# Mutations in a minibinder for a Nonlabens thioredoxin domain protein

The target is a thioredoxin domain-containing protein from Nonlabens, and the sequence used here may cover only one domain of it.

Target sequence: MKNLLFVTLIFSFAFAKAQTSLPEITLKNLDGKEISLATLSDDKTVVVSLWATWCVPCIRELDTIAEVYEEMQEEINFELVAISVDDSRSTRRVKPAVMGKGWEYTVLLDPNNDVRRHLGNPNVPLTLIIKNGVIVYRHSSFTPGAEDELFDKFKELAG

The site combines loop and helical surface. One side presents T53, W54 and V56, with D87 and S88 nearby. The other is strongly basic, carrying R89, R92 and R93, and continues toward P96.

The binder is a helical miniprotein of 88 residues.

Starting binder sequence: SALEELIDRLGYRFARMGEAADQIYQFMKFLERIRDFLKENGGDEEIIEEIEEEIEELDEILDEMDEELDAMLAEILELEEIDRELNQ

This is the structural model for those sequences.
């Protein structure tokens, strides 16, 4: 009984850390600057959106959020970080695709799919809410009206 | 407008091919992991060689798709610029 209790405690601790955080790596932004994922949410709640240049529902979600992004930031101290899962062959298309959109988001590149693989190789779109380095919300797929659900959840978790 | 419809159709075509390329790329990366595992664990050399040949074939397919994806994106961006100028 005591040995099972010790094993259970150790297993639970390791399991919780593995499921609830981004990998401790750096990614480059569109200008080639390295950004640490470990410190991304040190002073604010961060919404992470996994997307790709070839993902129509991802782009529709990000375009829809962009319409209200500035207004939401006036109410909640947060930043959206769009992490492209375009692989090493397609990542060169990300910057030109973003420049035509007028997005004010931080855009990071994950050409090795380190973040995607760390999260279990999910399909895109994937939206995460991260508070103090911890993933507190995860939502996959986009349908019309899904952004309202995201904003409601964000007010609950960040406010 | 006819221009906006053309941009939408090209955008859809780009997205379909990009998604297919992503699937092929992920499969190629999966084969690379299997190859590496077999090499590290004394796997059959004939099987390893077959996997490496498949990886090379997928890489060539991806090269051709990437050339077309680059061209499609360049065209889409050019048409979007024209569309913006017409709506000013």
């Amino acid at each position: 009984m005591k040995n099972l209790l010790f094993v259970t405690l150790i297993f639970s601790f390791a399991f919780a850390k593995a499921q609830t955080s981004l990998p401790e790596i750096t990614l480059k932004n569109l200008d080639g600057k390295e950004i640490s994922l470990a410190t991304l949410s040190d002073d604010k709640t961060v919404v992470v959106s996994l997307w790709a240049t070839w993902c129509v529902p991802c782009i529709r979600e990000l375009d829809t959020i962009a319409e209200v992004y500035e207004e939401m930031q006036e109410e909640i101290n947060f930043e959206l970080v769009a992490i492209s899962v375009d692989d090493s062959r397609s990542t060169r298309r990300v910057k030109p695709a973003v420049m035509g959109k007028g997005w004010e988001y931080t855009v990071l590149l994950d050409p090795n799919n380190d973040v995607r693989r760390h999260l279990g190789n999910p399909n895109v779109p994937l939206t995460l809410i991260i508070k103090n380095g911890v993933i507190v919300y995860r939502h996959s797929s986009f349908t019309p009206g899904a952004e309202d659900e995201l904003f409601d959840k964000f007010k609950e978790l960040a406010g | 407008s006819a221009l906006e419809e053309l941009i939408d159709r090209l955008g859809y075509r780009f997205a379909r091919m990009g998604e297919a390329a992503d699937q092929i790329y992920q499969f190629m990366k999966f084969l690379e992991r299997i190859r590496d595992f077999l090499k590290e664990n004394g796997g059959d050399e004939e099987i390893i060689e077959e996997i490496e040949e498949e990886i090379e074939e997928l890489d060539e397919i991806l090269d051709e798709m990437d050339e077309e994806l680059d061209a499609m994106l360049a065209e889409i961006l050019e048409l979007e610029e024209i569309d913006r100028e017409l709506n000013q």

Its first helix lies over target T53, W54 and D87, while its second brings aspartates and leucines to the three arginines. All structures and effects on binding described here come from computation, not measurement, and may be mistaken. Mutations always refer to the binder, and each mutant is compared with the parent, meaning the best design up to that point, which is initially the starting sequence.

## The arginine patch and the W54 surface

The D63K/L69I mutant is predicted to destabilize the complex severely. In the parent, D63 on the second helix forms a salt bridge with target R89, whereas lysine makes only marginal contact there. Residue 69 lies against target R93 as either leucine or isoleucine. Replacing an acid with a base beside an arginine is a plausible cause, although isoleucine, which branches close to the backbone and suits a helix less well, may share the cost.

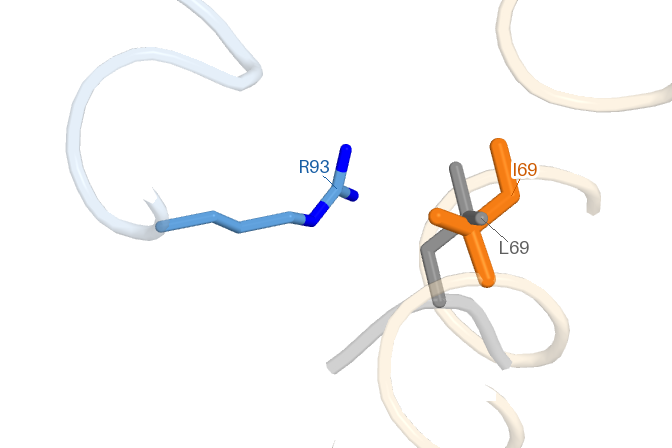
L69I beside target R93, with the old side chain in gray, the new one in orange and target residues in blue. Only one of the repeated predictions is pictured each time, with dashes for its possible hydrogen bonds; the text counts only contacts that most of the models share.

D66Y/L69I is a far poorer predicted binder than the parent. D66, in the second helix, pairs with both R89 and R93 of the target. Tyrosine gives up these salt bridges and a backbone hydrogen bond to R93, instead hydrogen bonding to target D87 and lying against D87, R89, S90 and R93. I69 only grazes R93, and binder F14 loses its hold on target T53 and R93. The tyrosine's broader contact apparently fails to make up for these losses, though the two mutations cannot be separated.

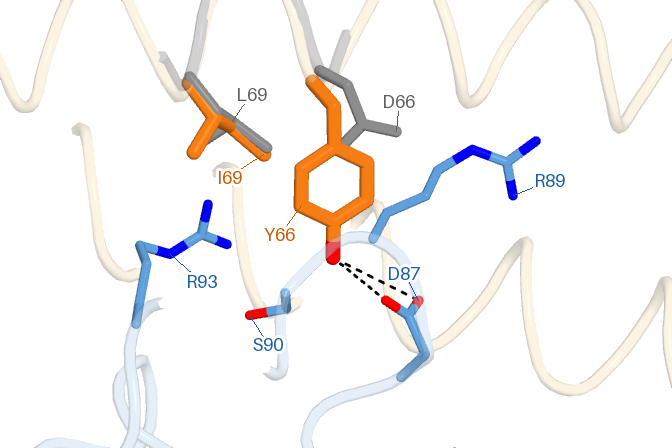
D66Y/L69I near target D87, R89, S90 and R93, with the old binder superimposed on the new pose.

D22I/L69Y is expected to reduce affinity sharply. In the parent, D22 on the first helix rests on target W54 and forms a salt bridge with R116, but also sits near the like charge of D87. The mutant cannot be placed on the target with confidence, so its contacts offer no explanation. Either a nonpolar residue among charged neighbors at 22 or a bulky ring against target R93 at 69 could be responsible.

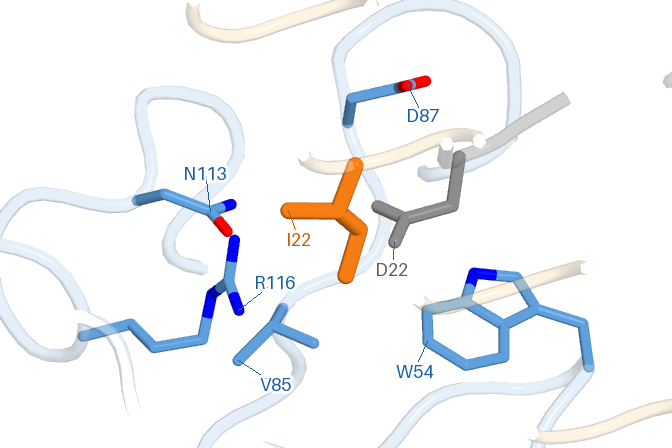
D22I with target W54, V85, D87, N113 and R116.

With A15V/R84M, the complex is predicted to be much less stable. A15 in the first helix sits against target W54, and valine extends that contact to V56, while neighboring binder residue F14 loses contact with target T53. Position 84, late in the second helix, makes no lasting target contact as arginine or methionine. This points tentatively to the valine, whose extra bulk may disturb the seating of the first helix.

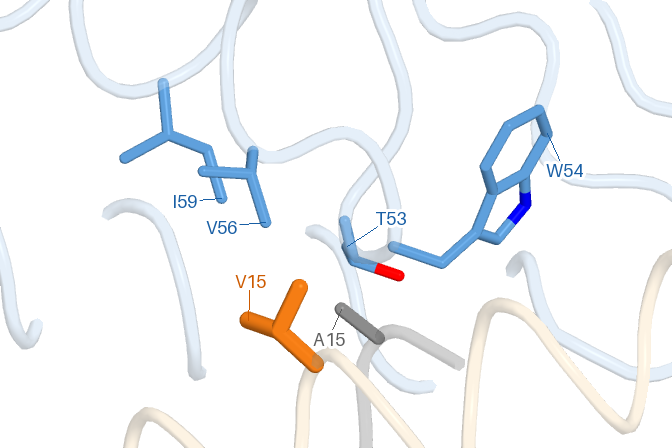
A15V with target T53, W54, V56 and I59.

L62F is expected to reduce affinity. Both leucine and phenylalanine at this second-helix position lie against target R89, but in the mutant binder D66 exchanges its salt bridge to R89 for one to R92. An arginine has a hydrocarbon stem that can accept nonpolar packing as well as a charged tip. The larger ring may fit it less well and upset the charge pairs around it.

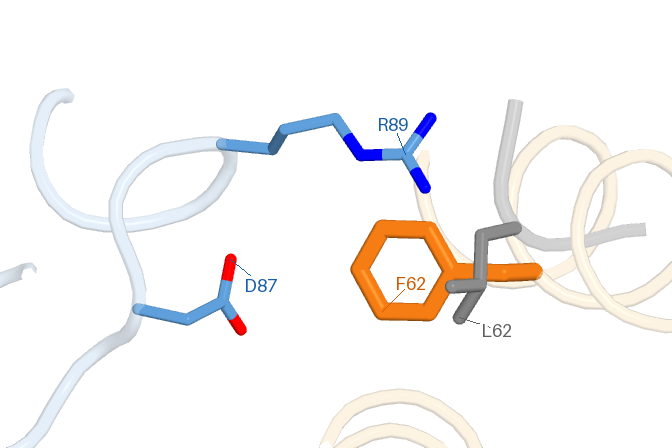
L62F with target D87 and R89.

L77I leaves predicted affinity essentially unchanged, and the parent is retained. Farther along the second helix, either side chain meets the ring of target P96. This contact seems to tolerate a change of shape when size and nonpolar character are preserved.

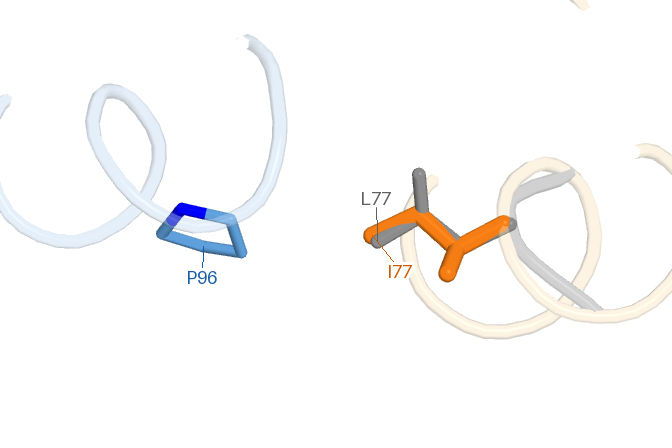
L77I beside target P96, with the old binder superimposed on the new pose.

## Around the loop from D87 to R89

Y25K/L62Q is predicted to destabilize the complex greatly. Y25, on the first helix, covers target D87 and R89 and hydrogen bonds to S88. Lysine hardly reaches D87, despite their opposite charges. Q62 keeps contact with target R89 and adds a hydrogen bond to it, and binder K29 gains one to the backbone of target N112, but D66 again switches from R89 to R92. Losing the tyrosine's broad contact with the loop probably matters, although the glutamine may also contribute.

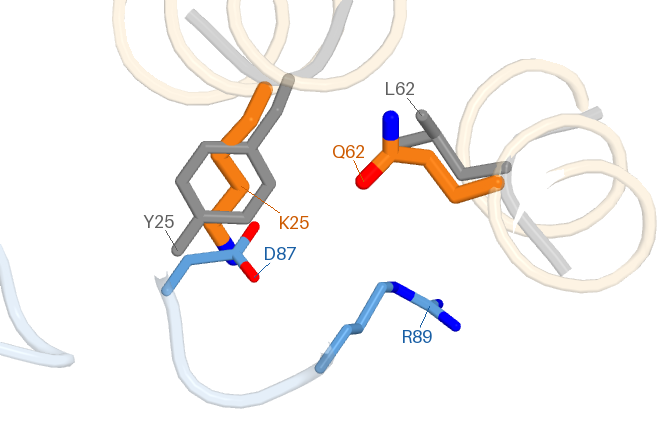
Y25K/L62Q with target D87 and R89, the old binder being superimposed on the new pose.

A15V on its own gives a much poorer predicted binder. As before, valine touches target V56 in addition to the W54 contact made by alanine. The mutation is therefore sufficient for a large loss without R84M. The added contact does not itself explain this, but a reasonable inference is that the helix passes too close to the target here to accommodate a branched side chain comfortably.

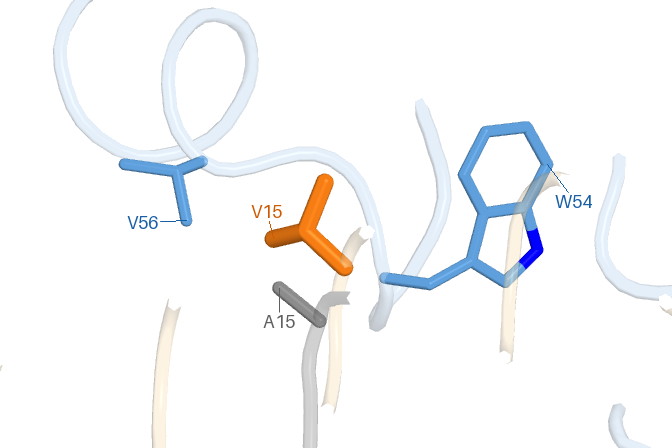
A15V with target W54 and V56.

D59Y/R84N is expected to lower affinity. D59 in the second helix engages target R89 through a salt bridge and a backbone hydrogen bond, and tyrosine retains only a glancing contact. Residue 84 has no consistent target partner before or after. The loss could reflect the removal of negative charge near the arginines, or an effect of asparagine on the binder's own helix.

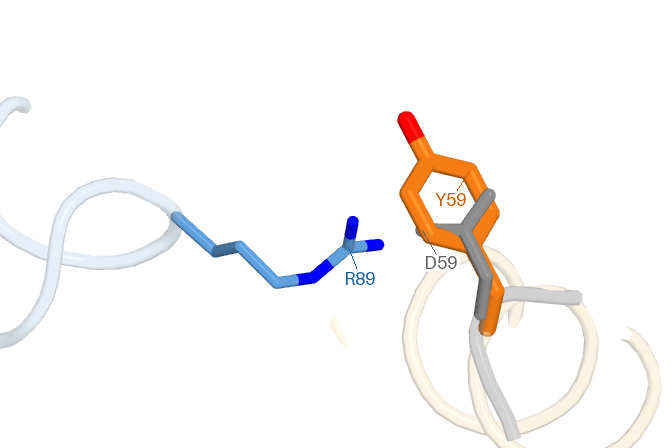
D59Y beside target R89.

D22H is predicted to stabilize the complex and becomes the new parent. Histidine keeps the contact with target W54 and replaces the like-charge encounter with D87 by a hydrogen bond. Elsewhere, binder Y12 gains contact with target V56, and binder L73 with P96 and A97. The improvement comes despite loss of the salt bridge to target R116 and of three other contacts, from binder F14, E19 and Q26 to target T53, W54 and N113, respectively. Turning a repulsive neighbor of D87 into a hydrogen-bonding partner appears to be worth more than the interactions given up.

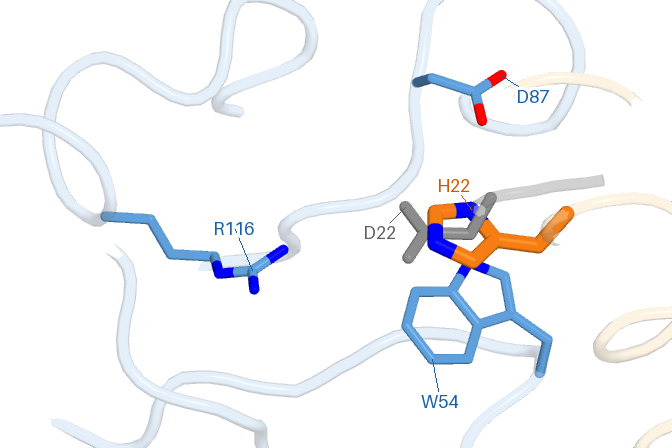
D22H with target W54, D87 and R116.

## The second helix along R89, R92 and R93

Introduced into the D22H parent, D70F/L73I is expected to reduce affinity drastically. D70 forms salt bridges with target R92 and R93, and L73 lies across R93, P96 and A97. No reliable binding arrangement emerges for the mutant, so the new side chains cannot be assigned contacts. Phenylalanine cannot supply the charge that paired with two arginines, which is a likely contributor, but the altered shape at 73 may matter too.

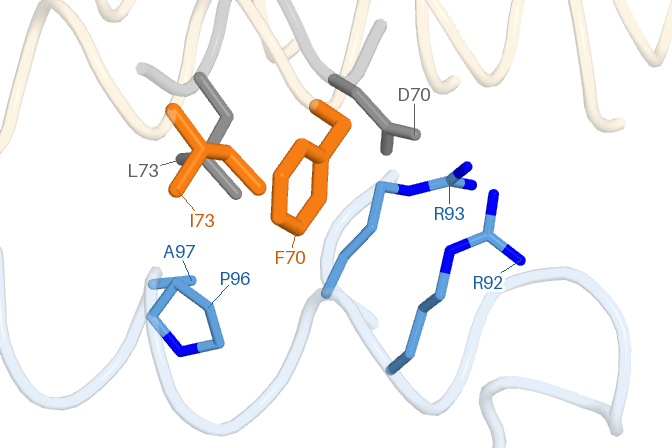
D70F/L73I with target R92, R93, P96 and A97.

D66N/E80D is also a far poorer predicted binder. Asparagine is close to aspartate in shape and still touches target R89 and hydrogen bonds to R93, but it is neutral, so both salt bridges disappear. Near the end of the helix, shortening E80 to aspartate removes a contact with target G100, and binder L73 also loses target A97. Together with D66Y/L69I, this suggests that position 66 needs negative charge, although neither mutant tests that change alone.

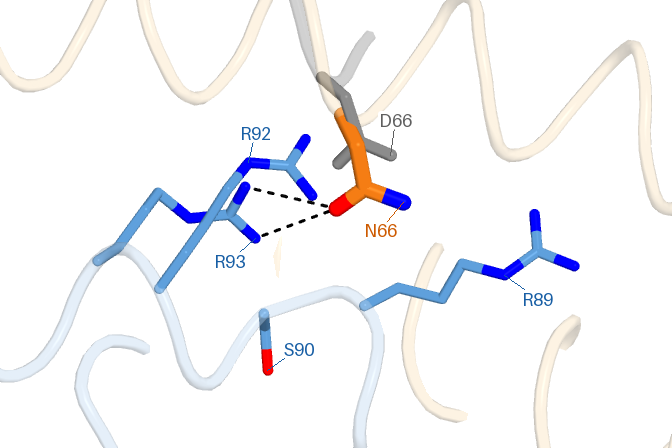
D66N with target R89, S90, R92 and R93.

The single mutation L69K is predicted to destabilize the complex strongly. Lysine lies against target R93, as leucine does, but brings a positive charge close to that of the arginine. Repulsion probably outweighs the retained packing. The earlier mutants with isoleucine or tyrosine here also fared badly, so leucine's shape may count as well, though each of those carried a second mutation.

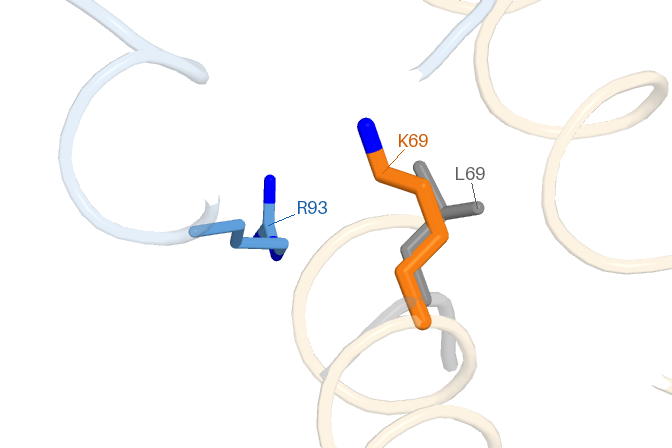
L69K beside target R93.

D59E/E85R has no appreciable effect on predicted affinity and is not carried forward. The longer glutamate loses the salt bridge to target R89 and only brushes that residue, while position 85 has no persistent target contact with either charge. This particular salt bridge thus seems dispensable. The contrast with D59Y/R84N could mean that a nearby negative charge is enough, but the accompanying mutations leave this uncertain.

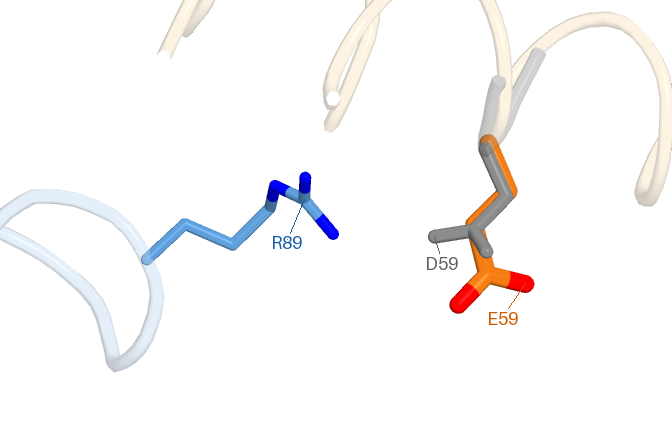
D59E beside target R89.

L62A is expected to cause a large drop in affinity. Leucine packs against target R89, whereas alanine is too short to do more than skim it. Since phenylalanine is also unfavorable, as is the double mutant containing glutamine, the position appears to prefer a nonpolar side chain of about leucine's size.

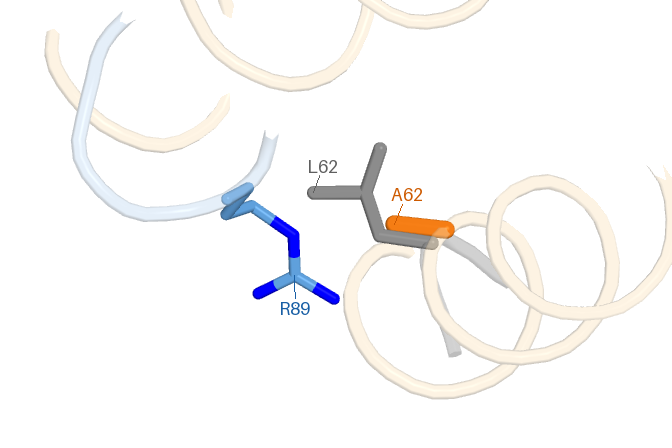
L62A beside target R89.

## The first helix at W54 and V56

Y12Q/A15G is expected to enhance affinity and replaces the parent. Glutamine preserves the tyrosine's contact with target V56, while glycine, unlike alanine, makes only slight contact with W54 and V56. Along the same helix, F14 regains target T53, E19 regains W54, and H22 now packs against D87. On the second helix, L73 loses target P96 and A97, and E80 loses its packing against G100. Smaller side chains may let the first helix settle more closely, which would agree with the cost of valine at 15, but neither mutation can be credited individually.

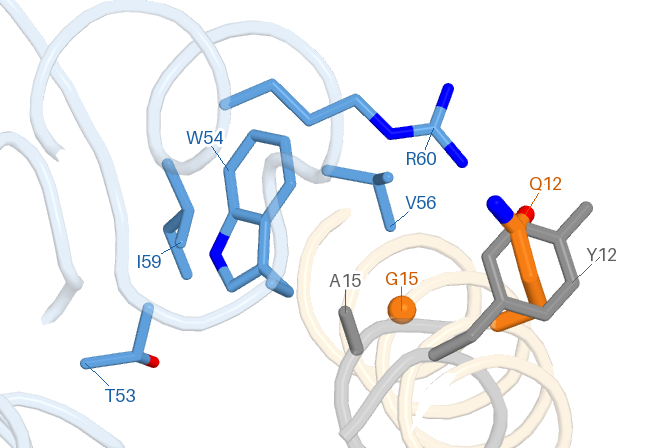
Y12Q/A15G with target T53, W54, V56, I59 and R60.

## The resulting interface

The best design carries Y12Q/A15G/D22H. It is a better predicted binder than the starting sequence, and its interface is modeled with confidence.

Final binder sequence: SALEELIDRLGQRFGRMGEAAHQIYQFMKFLERIRDFLKENGGDEEIIEEIEEEIEELDEILDEMDEELDAMLAEILELEEIDRELNQ

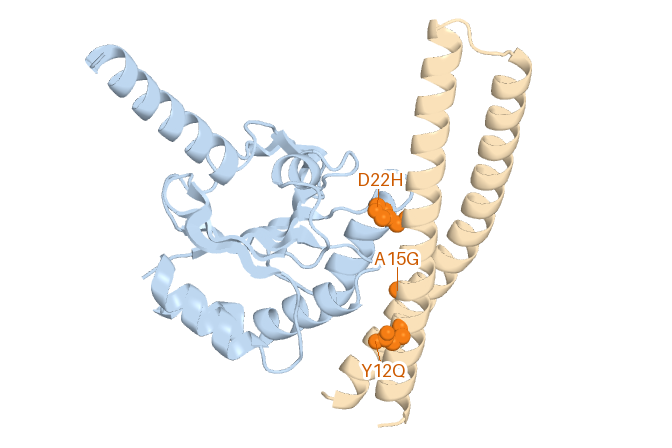
The whole final complex, with the target in pale blue, the binder in pale orange and side chains that differ from the start as orange spheres.

Against target R89, R92 and R93, the predictions favor a second helix that interleaves acids with leucines. Binder D63, D66 and D70 supply salt bridges, although their importance is inferred from double mutants, while single mutations support leucine at 62 and 69. Positive charge beside R93 is best avoided, as are much smaller or aromatic residues at 62 and, probably, the loss of these acids. Position 59 appears to accept either acid, and position 77 either leucine or isoleucine against target P96. In the final model, binder L73 also rests on target R93, E80 pairs with K101, and R84 hydrogen bonds to the backbone of G100, but none of these positions is tested alone.

On the first helix, the predictions favor histidine over aspartate at 22, where it can lie on target W54 and hydrogen bond to D87. They also support keeping tyrosine at 25 across target D87, S88 and R89, with F14 against T53 and R93 in the final model. Beside target W54 and V56, they favor a very small residue at 15, with glycine paired with Q12 doing best and the branched valine to be avoided.